# Reworking a minibinder against a rhodanese-like domain

The starting design is a 63-residue, three-helix minibinder that lies against a rhodanese-like domain-containing protein from Eubacteriales, mainly through its second and third helices.

Target sequence: MFDLISISEAIKRSYDSEGLLVDVRSEEVFKKGHLPMAVNLPFEEIMNEKFDIEAIEKDFNIEKEQPVFLYCDTGSTSMLAAKKLDSVGIHAYSVVGGIMFYKGYLEKEKNDLWTMVRTS

Starting design: NEEEIRKAIDNKDEDSLEYIYEWQVEQLEKGPFKAFSEEEKKEFIKEFKEAFEKFLEKIKKKQ

The predicted pose of the binder on its target:
Amino acid sequence: MFDLISISEAIKRSYDSEGLLVDVRSEEVFKKGHLPMAVNLPFEEIMNEKFDIEAIEKDFNIEKEQPVFLYCDTGSTSMLAAKKLDSVGIHAYSVVGGIMFYKGYLEKEKNDLWTMVRTS
Amino acid sequence: NEEEIRKAIDNKDEDSLEYIYEWQVEQLEKGPFKAFSEEEKKEFIKEFKEAFEKFLEKIKKKQ
């Protein structure tokens, strides 16, 4: 069974290294602004039939007992993702209300000049 | 609205937290529940309600 957490508590526990913030929104949305210290694991990847939890745990340095705090915009799809992760042995929380009402600092991916020249 | 939801979570007001529960159910209906059968909705709502009650108890204990 998944759990619920407030955004302020999720941020606090992530800062204290007591869990990992996970943004389940698309990579495009994540790059435009996400919670500090959050990693991106899009909902479609979590719900994929071939979802490989061991590969994800390795890629994000998740210990099996460490909780994850999943968020999206409203808290709806993150609950589905939390239920899925719980079913494969991850202690998953969904952030109530998502990031929609968060007014604090967001990290953004910056374009550098080299990237703009090469990919345009 | 946005400020009321944020204040409800921060202030731990029970009437406002009930509003958040109902608001979250509305977001489920507008989003992922569109792909759910009625039985799947009922089962998910049961799980959500249980999780929300535990969340409320944790919030009350931190006052």

Binder helix 3 covers the target's N-terminal stretch around Leu4 and reaches the target helix bearing Met79, Leu80 and Lys83. Helix 2 sits against target Thr74, Gly75 and Ser76, while helix 1 meets target Phe101.

All structures and binding effects here come from a prediction model, not from laboratory tests. Each variant is made from the best design so far, the incumbent.

## 1. E3H+Q24T+F44H

Binder Glu3 has no lasting target contact. Gln24 hydrogen-bonds to target Ser76 and the backbone of Thr74 and Gly97, and Phe44 nestles among target Phe2, Met79, Leu80 and Lys83.

So here's the deal: this variant is predicted to bind worse. Thr24 loses those hydrogen bonds, His44 keeps only target Leu80 and Lys83, and the binder shifts. Either interface change could be responsible.

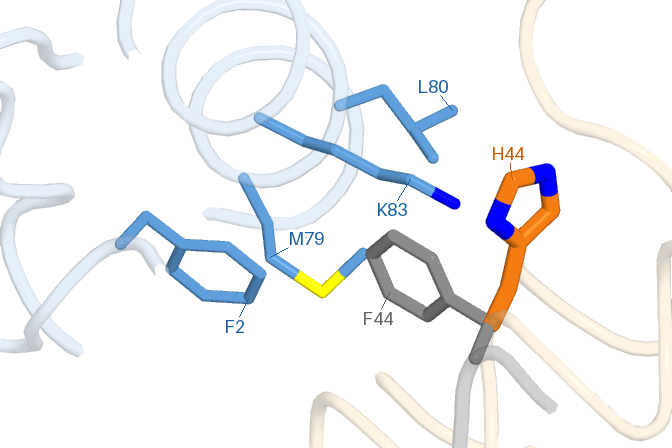
F44H beside target Phe2, Met79, Leu80 and Lys83, with the old side chain gray, the new one orange and target residues blue. Here and below, any dashes link polar atoms that lie close in one sampled model; the text counts only contacts that most of the models share.

## 2. I9Y+I20V+L56K

Ile9 in helix 1 grazes target Ser6 and Val96, Ile20 in helix 2 grazes Val96, and Leu56 in helix 3 has no regular target partner.

With the incumbent as the baseline, the trio raises predicted affinity and is carried forward. Tyr9 rests against target Ser6, Val96 and Phe101 and hydrogen-bonds to the Ile7 backbone, while Val20 and Lys56 add no contacts. Binder Arg6 gains a hydrogen bond to the target's Met100 backbone, and binder Asp10 a salt bridge to target Lys103. Better anchoring of helix 1 seems plausible, though no substitution can be credited alone.

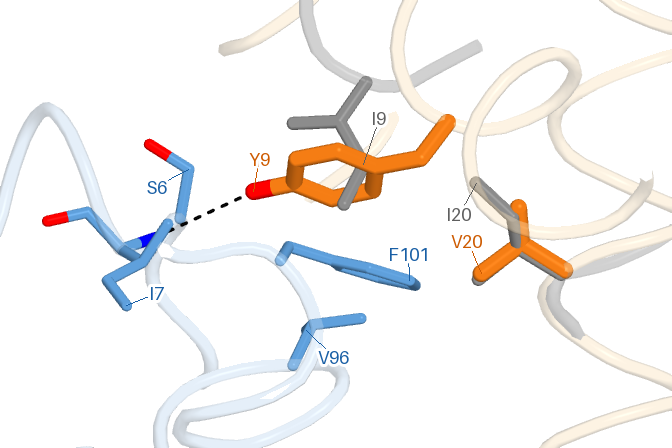
I9Y and I20V with target Ser6, Ile7, Val96 and Phe101.

## 3. A51Y

Ala51 in helix 3 touches target Leu4. It would seem that A51Y leaves predicted affinity far lower. The binder can no longer be placed reliably, probably because a ring cannot fit where a methyl group sat.

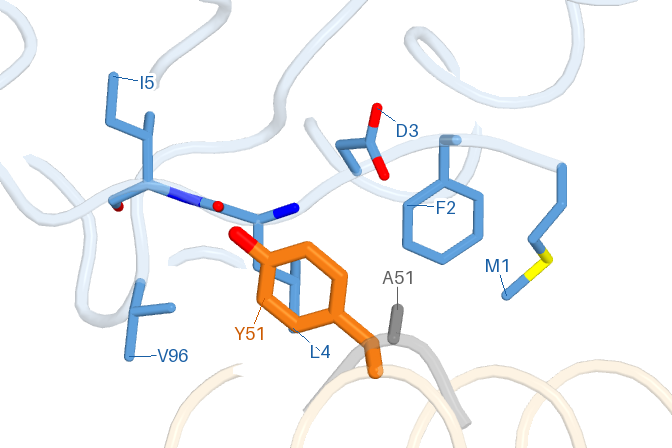
A51Y laid onto the incumbent's pose, with target Met1 through Ile5 and Val96.

## 4. Q27L

The binder is changed by Q27L in helix 2, where Gln27 touches target Thr74 and makes a backbone hydrogen bond to Ser76. What follows for modelled binding is impairment.

Leu27 still meets Thr74, but both it and binder Gln24 now lack their bonds to Ser76. A hydrophobic side chain may unsettle this polar patch.

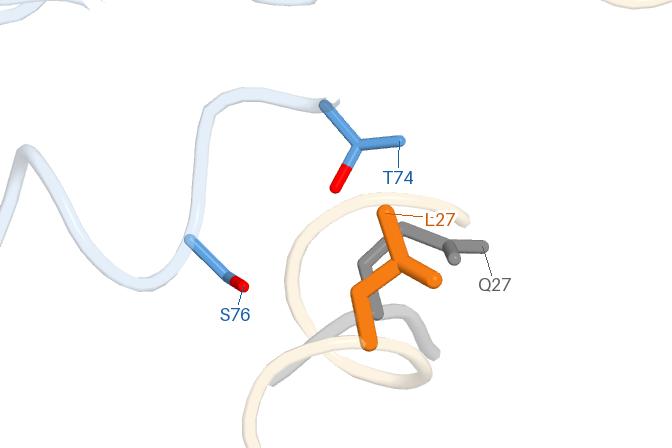
Q27L with target Thr74 and Ser76.

## 5. I45L

Ile45 in helix 3 makes no consistent contact with the target. With I45L, the binder may well bind more avidly, as modelled, and this becomes the incumbent.

Leu45 also stays off the target. Binder Ile5 gains target Met100 and binder Val20 gains Phe101, while Tyr9 and Gln24 lose their bonds to the target backbone at Ile7 and Gly97. The contacts don't clearly explain the gain; repacking within the binder is one possibility.

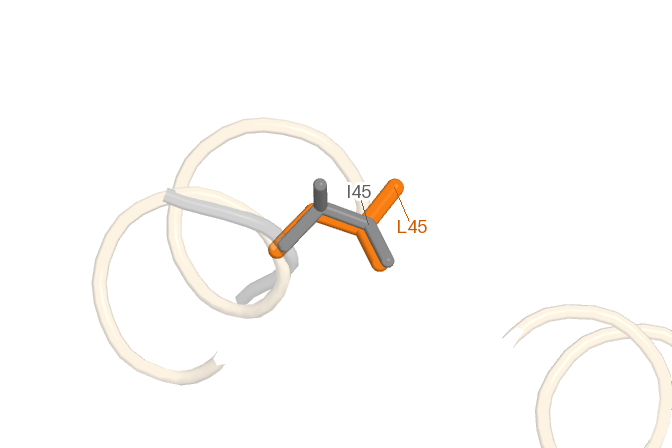
I45L, with no target residue near enough to draw.

## 6. F55M

Phe55 in helix 3 covers target Leu4, Ile5, Ser6 and Val96. Here's the deal with F55M: computed binding is worse. Met55 keeps these partners except Ser6, so a flexible chain probably fills the site less well than a broad ring.

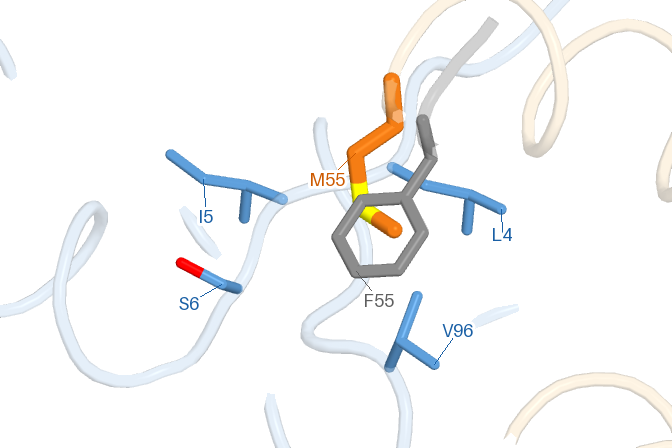
F55M with target Leu4, Ile5, Ser6 and Val96.

## 7. N1S

Asn1, at the binder's tip, has no stable target contact. Against the incumbent, N1S keeps predicted affinity about at baseline and is not adopted. Ser1 finds no partner either, which likely explains the indifference.

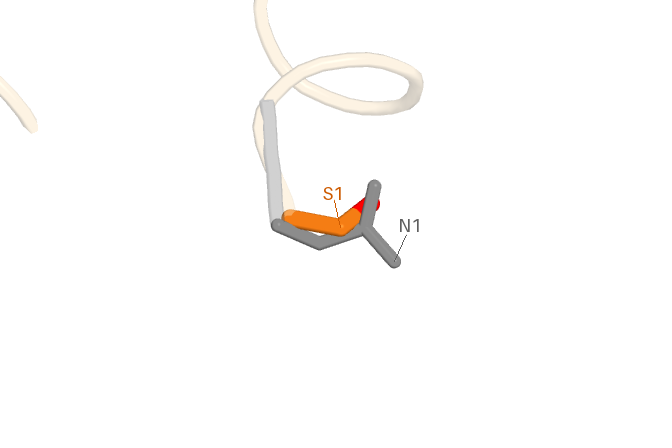
N1S, with no target residue within drawing range.

## 8. L28W+E47K+F55Y

Leu28 in helix 2 lies against target Ser76 and Met79. In helix 3, Glu47 touches target Met1 and pairs with Lys83, and Phe55 covers the target's Leu4 patch.

It would seem that these substitutions leave computed affinity much lower. The binder shifts: Trp28 bonds to the target's Gly75 backbone, Lys47 pairs with target Asp3, and Tyr55 disengages. Binder Gln24 loses its hydrogen bonds too. Added bulk and charge reversal may both contribute.

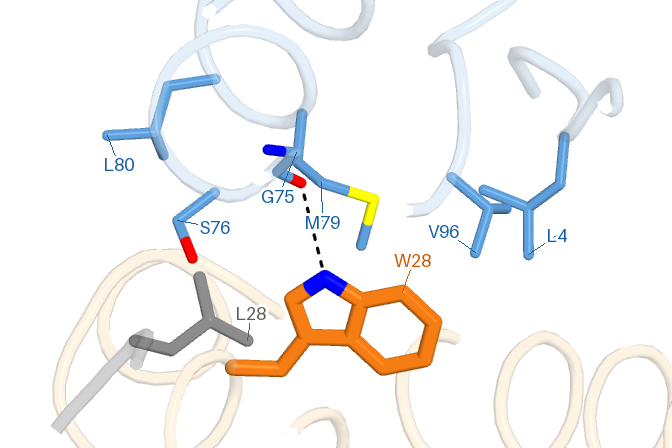
L28W with target Leu4, Gly75, Ser76, Met79, Leu80 and Val96.

## 9. I5A

The binder is changed by I5A, shortening a helix 1 residue that touches target Met100 and Phe101. What follows is weaker predicted binding. Ala5 reaches only Phe101, suggesting that the larger side chain supplies useful hydrophobic cover.

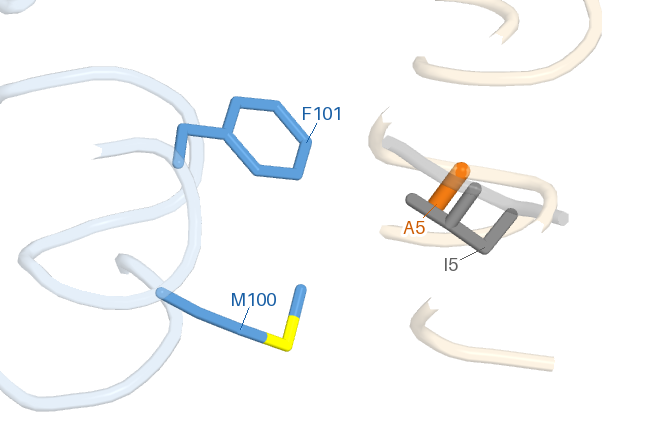
I5A with target Met100 and Phe101.

## 10. Y9T+A51K+F55S

Binder Tyr9 now touches target Phe101, while Ala51 and Phe55 share target Leu4. With these substitutions, the binder may well bind far less avidly, going by the prediction.

No reliable placement emerges, so there are no contacts to read. Crowding at position 51 and the loss of aromatic surface are both reasonable suspects.

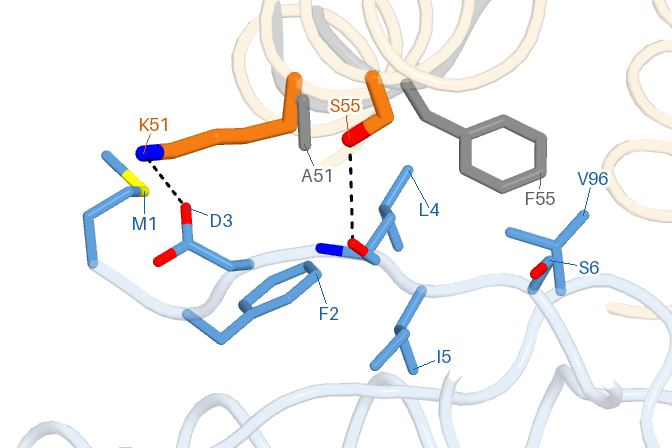
A51K and F55S with target Met1 through Ser6 and Val96.

## 11. F44L

Phe44 in helix 3 spans target Phe2, Met79, Leu80 and Lys83. The deal with F44L is that predicted binding is much worse.

Leu44 misses Lys83, and farther away binder Asp10 loses its salt bridge while Arg6 approaches the like-charged target Lys103. Hydrophobicity alone seems insufficient here without the ring's reach.

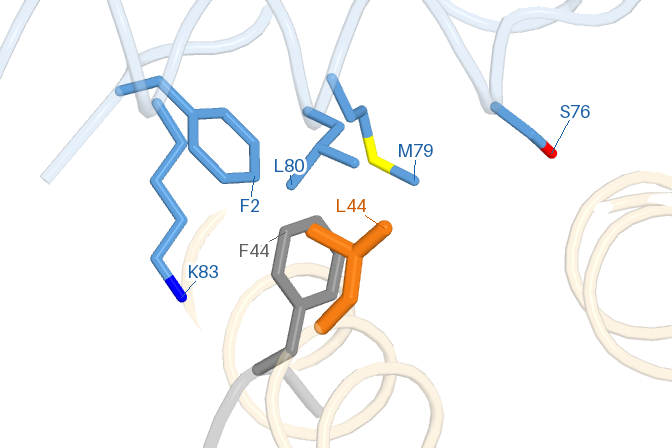
F44L with target Phe2, Ser76, Met79, Leu80 and Lys83.

## 12. W23F

Trp23 in helix 2 lies across target Thr74, Gly97 and Met100. With the incumbent as the baseline, W23F sharply lowers expected affinity. Phe23 retains only Met100, so the larger indole is probably needed to bridge these separate target segments.

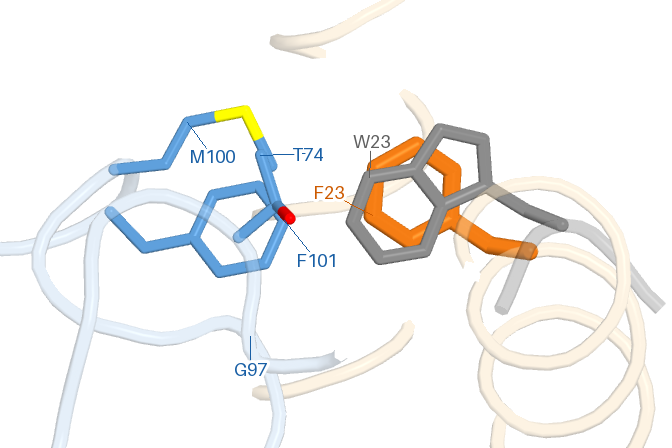
W23F with target Thr74, Gly97, Met100 and Phe101.

## 13. F55S

This substitution replaces the binder ring that covers target Leu4, Ile5, Ser6 and Val96. It would seem to leave modelled affinity far lower. Ser55 merely brushes Leu4. The penalty exceeds methionine's, consistent with a site that rewards broad nonpolar coverage.

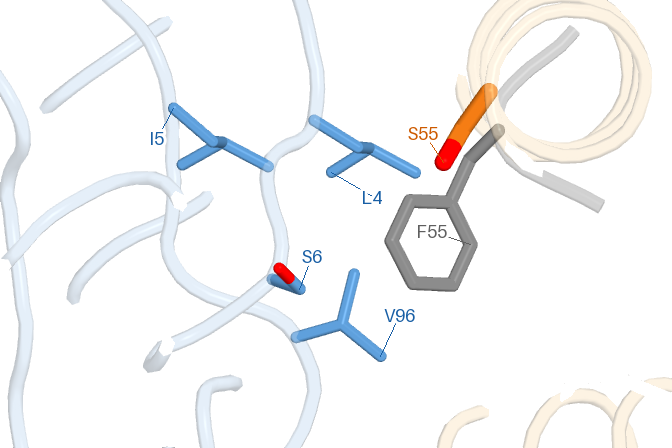
F55S with target Leu4, Ile5, Ser6 and Val96.

## 14. K54H

The binder is changed by K54H in helix 3, where Lys54 forms a salt bridge with target Asp3. What follows for predicted binding is impairment.

His54 hardly reaches Asp3, presumably because it is shorter and mostly uncharged. New links from binder Lys58 to the target's Leu4 backbone and from binder Lys62 to target Glu9 apparently fail to compensate.

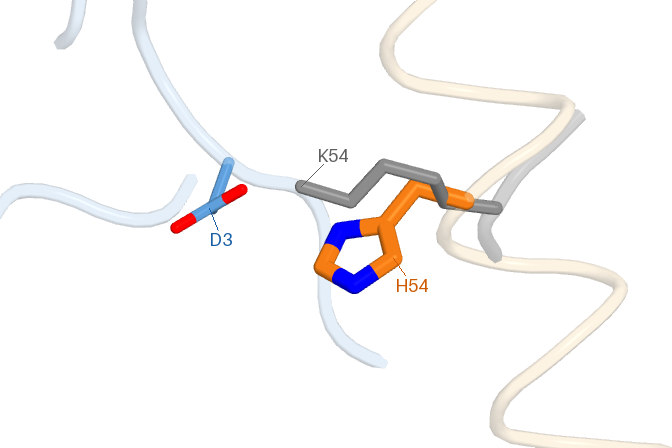
K54H with target Asp3.

## 15. E2V

Glu2 in helix 1 leans on target Met100. With E2V, the binder may well bind less avidly, as computed.

Val2 keeps that contact, but binder Ile5 loses Met100 and Val20 loses target Phe101, while other contacts form. The cause is unclear, though valine generally suits the start of a helix less well than glutamate.

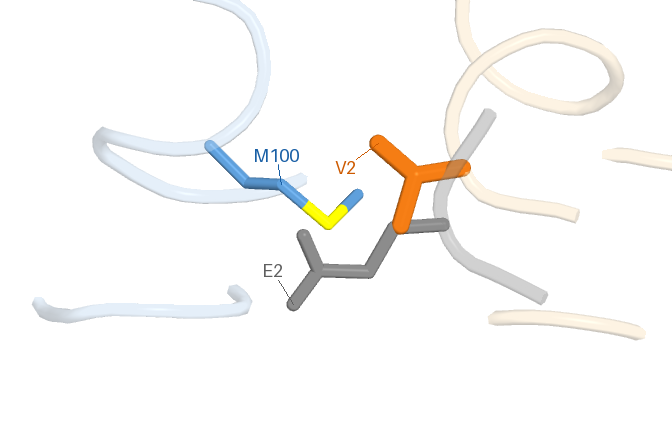
E2V with target Met100.

## 16. D10A+E47I+F48M

Binder Asp10 and Glu47 form salt bridges with target Lys103 and Lys83 respectively, and Phe48 in helix 3 sits against target Leu4 and Met79.

So here's the deal: this variant is expected to bind worse. Ala10 disengages, Ile47 touches target Phe2 and Lys83 without a charge to offer, and Met48 keeps only Met79. Binder Glu2 takes over the Lys103 pairing. Lost charges, the lost ring or both could explain the decline.

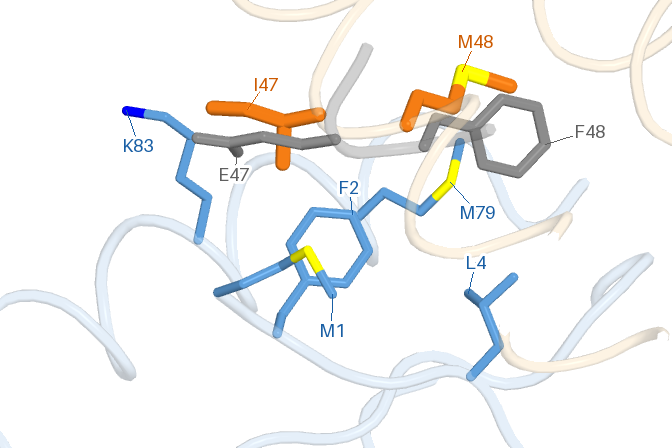
E47I and F48M with target Met1, Phe2, Leu4, Met79 and Lys83.

## 17. E47D+A51S+F52V

In helix 3, Glu47 meets target Met1 and Lys83, while Ala51 and Phe52 both touch target Leu4. It would seem that this combination leaves predicted affinity much lower.

Asp47 keeps the salt bridge but loses Met1. Ser51 and Val52 still touch Leu4, and Ser51 adds a hydrogen bond to the target's Phe2 backbone, while binder Gln24 loses its bond to target Thr74. These changes don't readily explain so large a drop, though thinner, more polar packing around Leu4 may contribute.

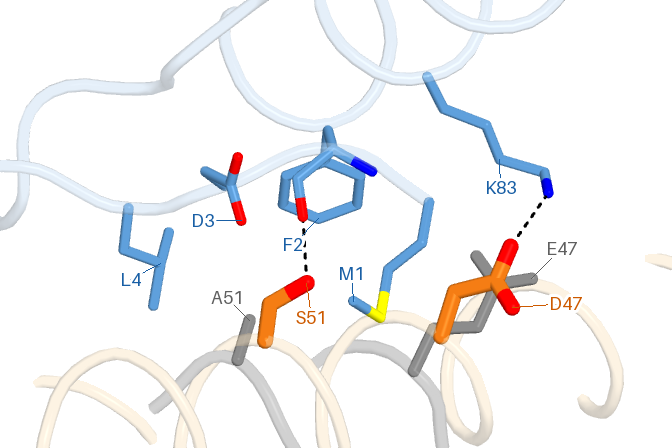
A51S and E47D with target Met1 through Leu4 and Lys83.

## The final design

The best design is variant 5, which carries I9Y+I20V+I45L+L56K. It is predicted to bind far better than the start, with a confidently modelled interface.

Final sequence: NEEEIRKAYDNKDEDSLEYVYEWQVEQLEKGPFKAFSEEEKKEFLKEFKEAFEKFKEKIKKKQ

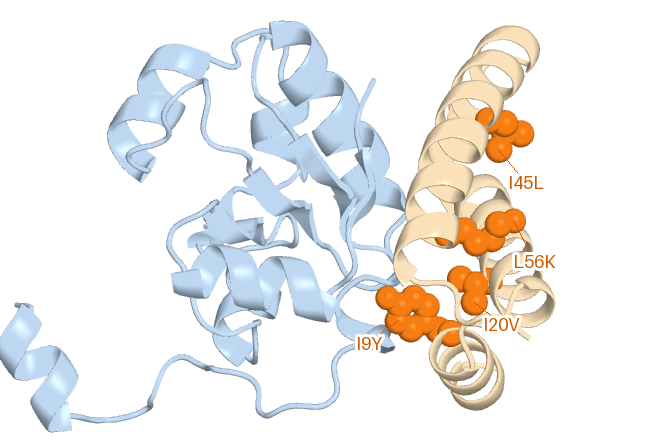
The final complex, with the target pale blue, the binder pale orange and side chains that differ from the start as orange spheres.

## What this target wants from a binder

The predictions favor large aromatic side chains at the heart of the interface: binder Trp23 across target Thr74, Gly97 and Met100, Phe44 between target Phe2 and the Met79 helix, and Phe55 over target Leu4 and Val96. Binder Phe48 and Phe52 add cover around Leu4, though neither is tested alone, and position 51 appears to need something as small as alanine.

Around that core, the favored design keeps binder Gln24 and Gln27 near target Thr74 and Ser76. It also matches charges, pairing binder Lys54, Glu47 and Asp10 with target Asp3, Lys83 and Lys103, although only Lys54 is tested singly. In helix 1, the predictions prefer Glu2 and Ile5 beside target Met100. They also favor binder Tyr9, Val20 and Lys56 as a set, and Leu45 despite its lack of direct contact.

The changes they disfavor are shrinking the aromatic anchors, crowding position 51, trimming binder Ile5, making position 2 or 27 hydrophobic, and giving up the salt bridge to target Asp3.